Interviewer: The target is a bacterial XRE family transcriptional regulator, with this sequence: MANILGEKIRKLRKEKGLTLDKLADLTGSSKSYIWELENKNPPRPSAEKLAKIAEQLETTIEFLLDEGDELSQEDAADARFYRQYRKMDSATKAKVRQIIKLWDEDT

The starting design is a 75-residue minibinder: SESPLARMKRERRERLQLIIKLLREVIVQLKKAIGRDKAKNPSFESARIISENQEAIAGLKALIVEFQRRIRGLN

Which part of the target matters here?

Designer: A mostly helical surface, chiefly target residues R80 to D106, which mixes hydrophobic side chains with polar and charged ones. Every structure and every gain, loss or lack of change I describe is computed rather than measured. Each mutant is compared with the baseline, meaning the best design so far.

Interviewer: What does E to L at binder position 25 do?

Designer: It makes a poorer predicted binder. The swap replaces an acid on helix 1 with a hydrophobic side chain, but the model cannot place either the starting design or this mutant reliably, so contacts offer no explanation.

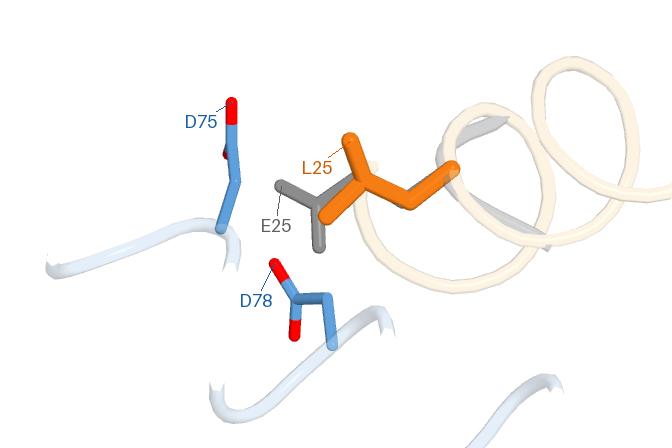
E to L at position 25, with the old binder overlaid on the new pose, the old side chain gray, the new one orange, and target D75 and D78 blue. Only one of the repeated predictions is pictured each time, with dashes for its possible hydrogen bonds; the text follows the consensus of the predictions, so the two can differ.

Interviewer: And L to I at position 22?

Designer: That mutant is less likely to bind, by the model. Isoleucine branches near the backbone and generally suits a helix less well than leucine, which might matter in helix 1. Neither pose is dependable enough to say more.

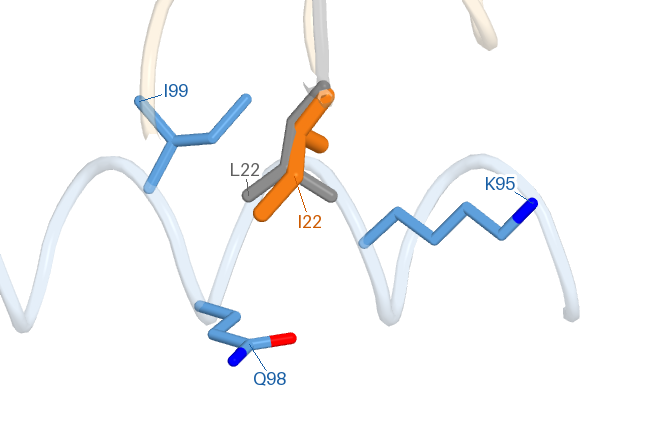
L to I at position 22 near target K95, Q98 and I99, with the old binder overlaid on the new pose.

Interviewer: How about V to S at position 26?

Designer: It is predicted to diminish binding, so the starting design remains the baseline. Serine takes hydrophobic surface away from helix 1, but with both placements uncertain, that is only a possible cause.

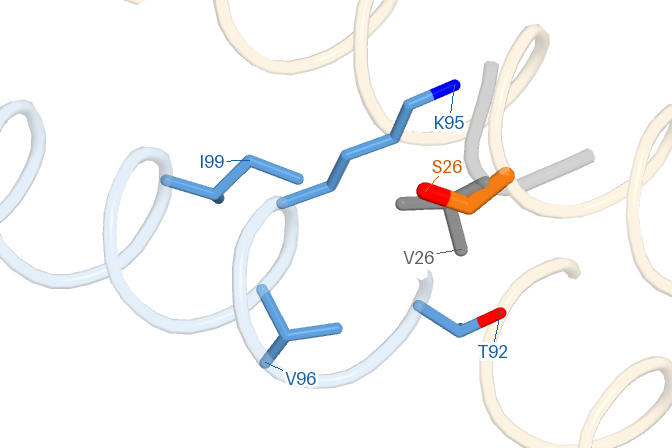
V to S at position 26, with target T92, K95, V96 and I99.

Interviewer: On helix 2, what happens with F to A at position 67?

Designer: This is a far better predicted binder, and it becomes the baseline. The previously unsettled binder now takes a well-defined position, with its A67 against target W103. I infer that the phenylalanine ring crowds the bulky tryptophan, whereas a methyl group leaves it room.

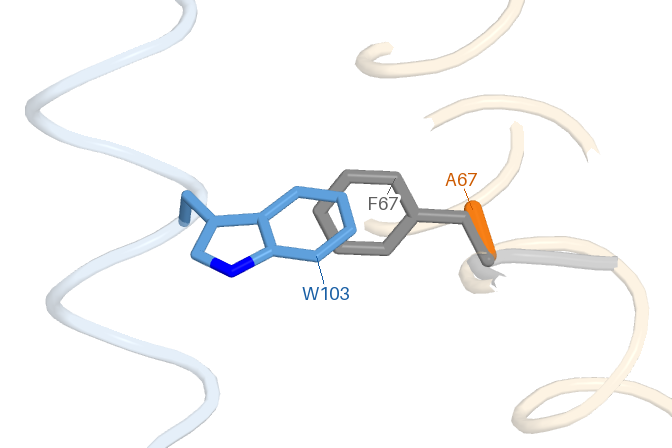
F to A at position 67 beside target W103, with the old binder overlaid on the new pose.

Interviewer: What about L to D at position 22?

Designer: The mutant is far less likely to bind, by the model, and is dropped. In the baseline, binder L22 rests against target K95, Q98 and I99; with aspartate, there is no reliable pose. A short, charged side chain probably cannot replace leucine against I99 and the carbon stretches of the other two.

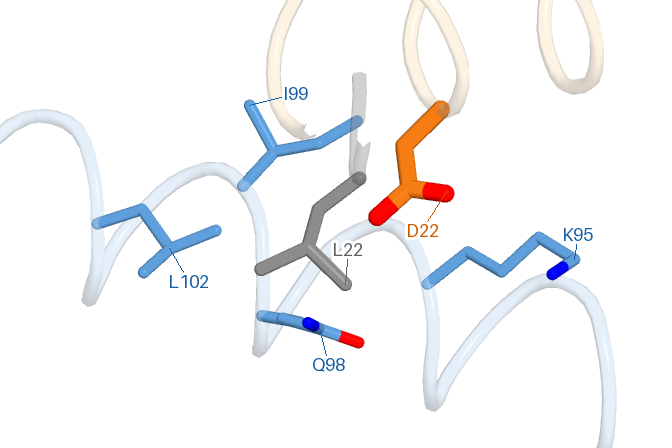
L to D at position 22, with target K95, Q98, I99 and L102.

Interviewer: And E to K at position 66?

Designer: That is a poorer predicted binder, so glutamate stays. Both side chains reach from helix 2 to target W103, so the contacts don't explain the loss. The charge reversal may be unfavorable near binder R70, a helical turn away.

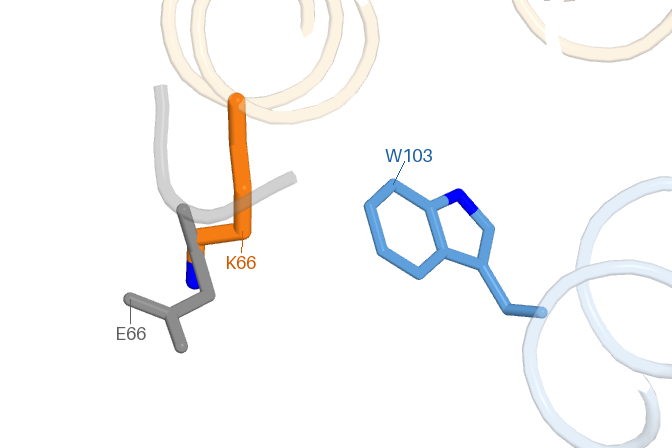
E to K at position 66, beside target W103.

Interviewer: How does R to F at position 70 fare?

Designer: It is predicted to diminish binding sharply and is not kept. Binder R70, on helix 2, lies against target W103 and forms a salt bridge with target D106. With phenylalanine, the binder's placement becomes uncertain. Arginine offers both a flat packing surface and a positive charge, and a neutral ring presumably cannot do both jobs.

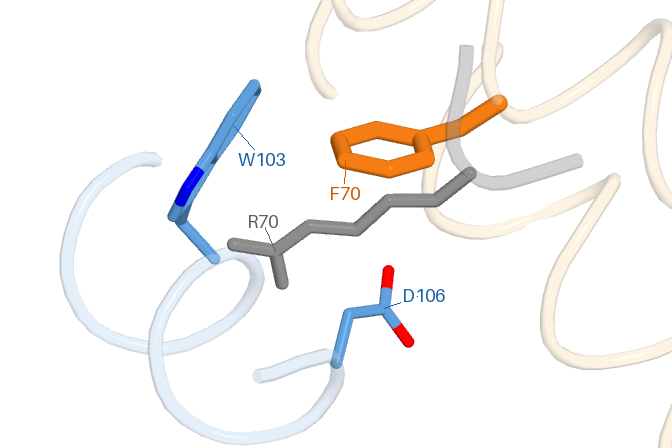
R to F at position 70, with target W103 and D106.

Interviewer: What comes of A to I at position 56?

Designer: It is predicted to boost binding and joins the baseline. Alanine on helix 2 only grazes target Q84, while isoleucine sits against both F81 and Q84. Binder N53 also gains contact with Q84, and binder E52 exchanges a backbone hydrogen bond to that residue for a side-chain one. The larger hydrophobic group seems to fill space that alanine leaves empty.

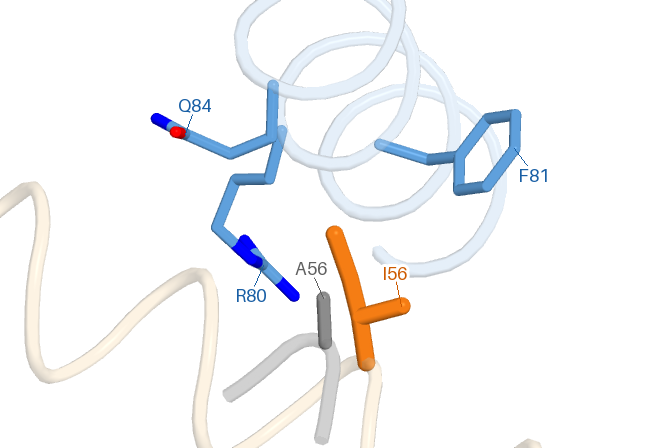
A to I at position 56, with target R80, F81 and Q84.

Interviewer: And L to F at position 23?

Designer: That gives a much poorer predicted binder, and the baseline stands. Leucine on helix 1 contacts target I99, but the model finds no convincing arrangement for the mutant. The rigid ring is probably too large for this spot.

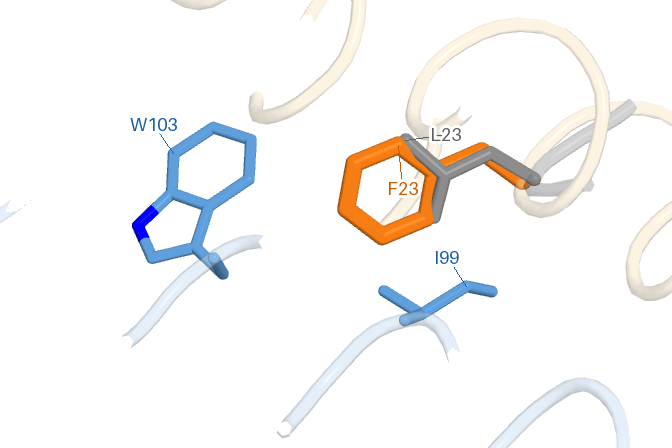
L to F at position 23 near target I99 and W103, with the mutant overlaid on the baseline pose.

Interviewer: What does L to Y at position 63 do?

Designer: Predicted binding is about the same, so leucine stays. Either residue meets target W103 from helix 2, suggesting that a ring fits here but adds little.

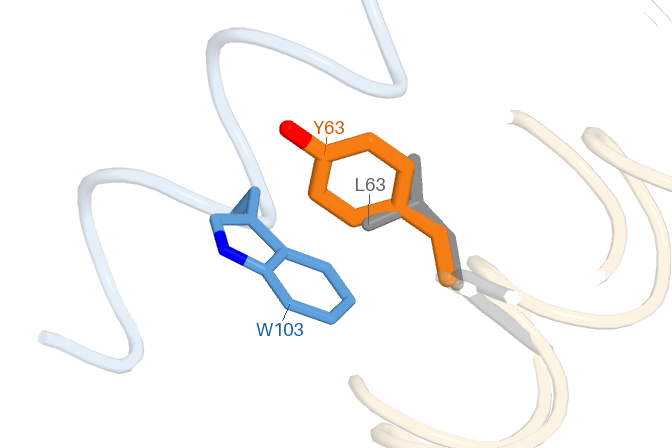
L to Y at position 63, beside target W103.

Interviewer: How about E to Q at position 52?

Designer: By the model, this mutant is less likely to bind, and it is set aside. Binder E52, on helix 2, touches target R80 and Q84, forms a salt bridge with R83 and hydrogen-bonds to Q84. Glutamine retains only the R80 contact. Binder E55 also loses its packing against R80, and although binder R48 no longer sits near the like-charged R83, that apparently doesn't compensate. Since the shapes are so similar, the negative charge is probably what counts.

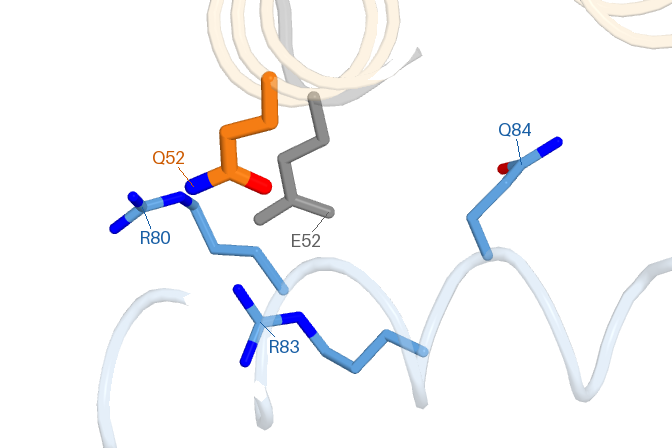
E to Q at position 52, with target R80, R83 and Q84.

Interviewer: And L to S at position 23?

Designer: This mutant is more likely to bind, by the model, and becomes the baseline. Serine only brushes target I99, where leucine presses against it. Packing is also lost between binder E55 and target R80, and between binder A67 and target W103, so the contacts alone don't explain the gain. Taken with the phenylalanine result, it suggests a tight spot where less bulk lets the helices settle.

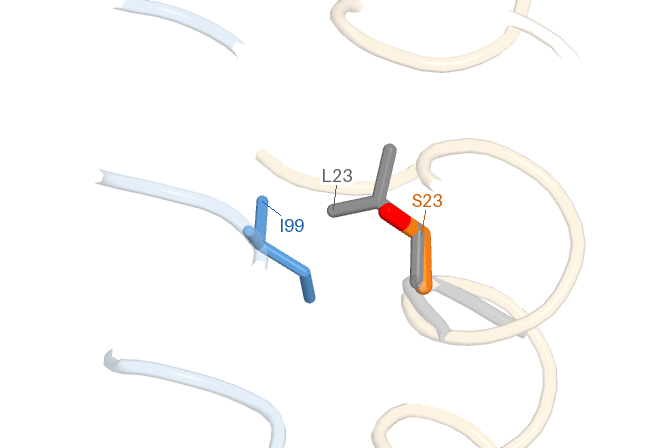
L to S at position 23 beside target I99, with the old binder overlaid on the new pose.

Interviewer: What happens with L to V at position 18?

Designer: The mutant is about as likely to bind, by the model, and is not carried forward. Valine on helix 1 still reaches target L102, so leucine's extra length seems unnecessary.

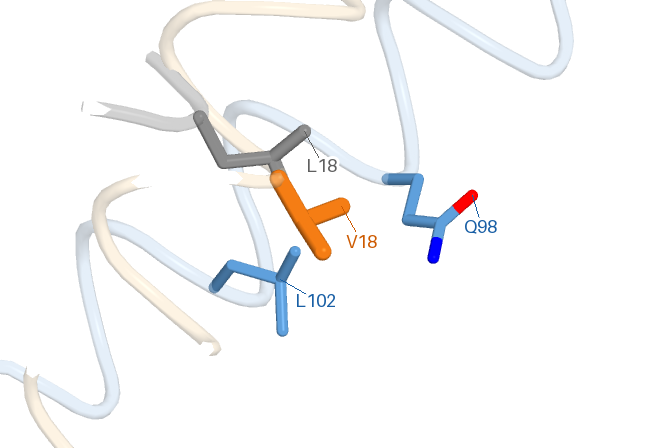
L to V at position 18, with target Q98 and L102.

Interviewer: And L to I at position 63?

Designer: It is a comparable predicted binder, and the baseline holds. Contact with target W103 persists, and binder V26 gains one with target K95, to no evident benefit. As with tyrosine, the position appears tolerant of shape.

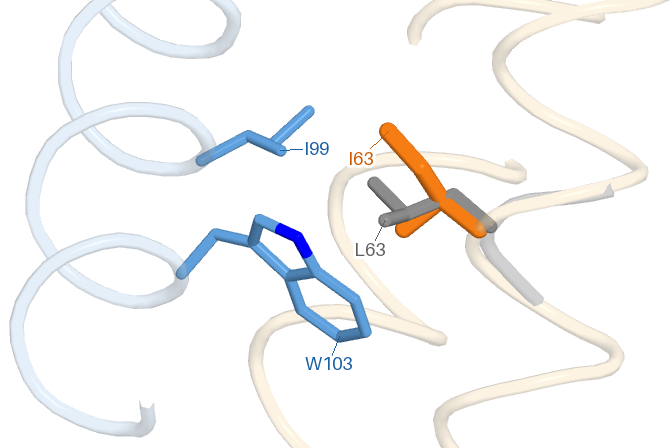
L to I at position 63, with target I99 and W103.

Interviewer: What about L to I at position 16?

Designer: Predicted binding hardly changes, so leucine remains. Both isomers lie against target D106 from helix 1, probably offering similar surface.

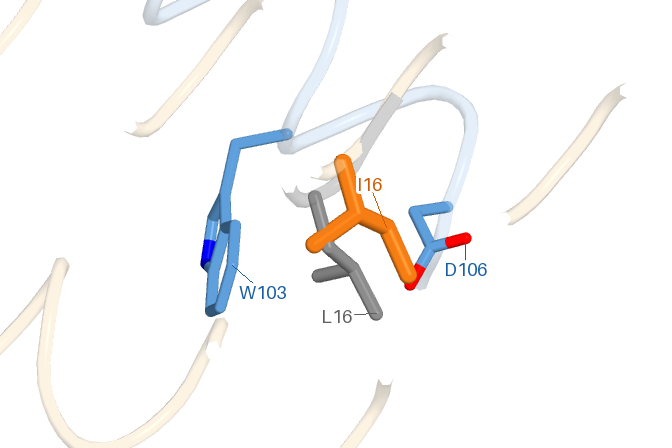
L to I at position 16, with target W103 and D106.

Interviewer: How does F to R at position 44 fare?

Designer: It is predicted neither to boost nor to diminish binding appreciably, and is not adopted. Phenylalanine on helix 2 touches target A47, whereas arginine has no stable partner on the target. Binder V26 again picks up target K95. The A47 contact may simply contribute little.

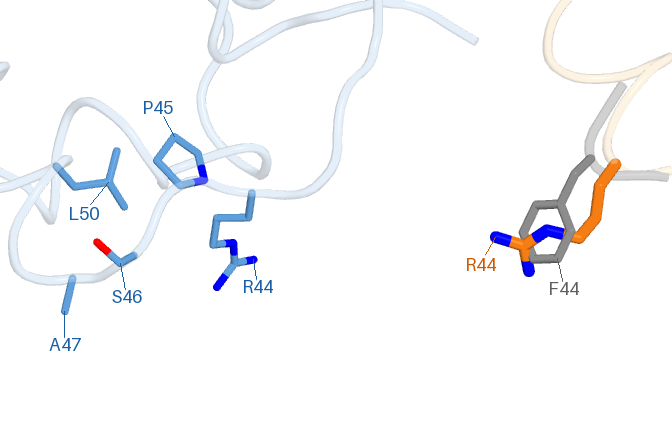
F to R at position 44, with target R44, P45, S46, A47 and L50.

Interviewer: Which design is best overall?

Designer: The one combining F to A at position 67, A to I at position 56 and L to S at position 23. It is a far better predicted binder than the start, with a confidently modelled interface. Its sequence is: SESPLARMKRERRERLQLIIKLSREVIVQLKKAIGRDKAKNPSFESARIISENQEIIAGLKALIVEAQRRIRGLN

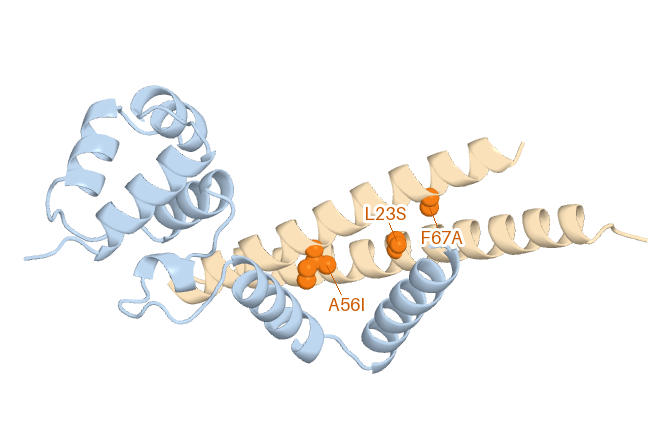
The whole final complex, with the target pale blue, the binder pale orange and the side chains that differ from the start as orange spheres.

Interviewer: So what does this target want from a binder?

Designer: The predictions favor a hydrophobic face on helix 1, with binder L22 against target K95, Q98 and I99, and binder V26 against target T92 and V96. On helix 2, they favor a substantial hydrophobic side chain at position 56, against target F81 and Q84.

They also favor complementary charges: binder E52 with target R83, binder R70 with target D106, and probably binder E25 with target K95. Glutamate does better than lysine at position 66. Binder I19 adds packing, and R12 and E55 add salt bridges, though no mutant tests them. Positions 16, 18, 44 and 63 tolerate the swaps tried.

Near target I99 and W103, the predictions favor small side chains at binder positions 23 and 67. They weigh most heavily against phenylalanine at either position or in place of R70, and against aspartate at position 22.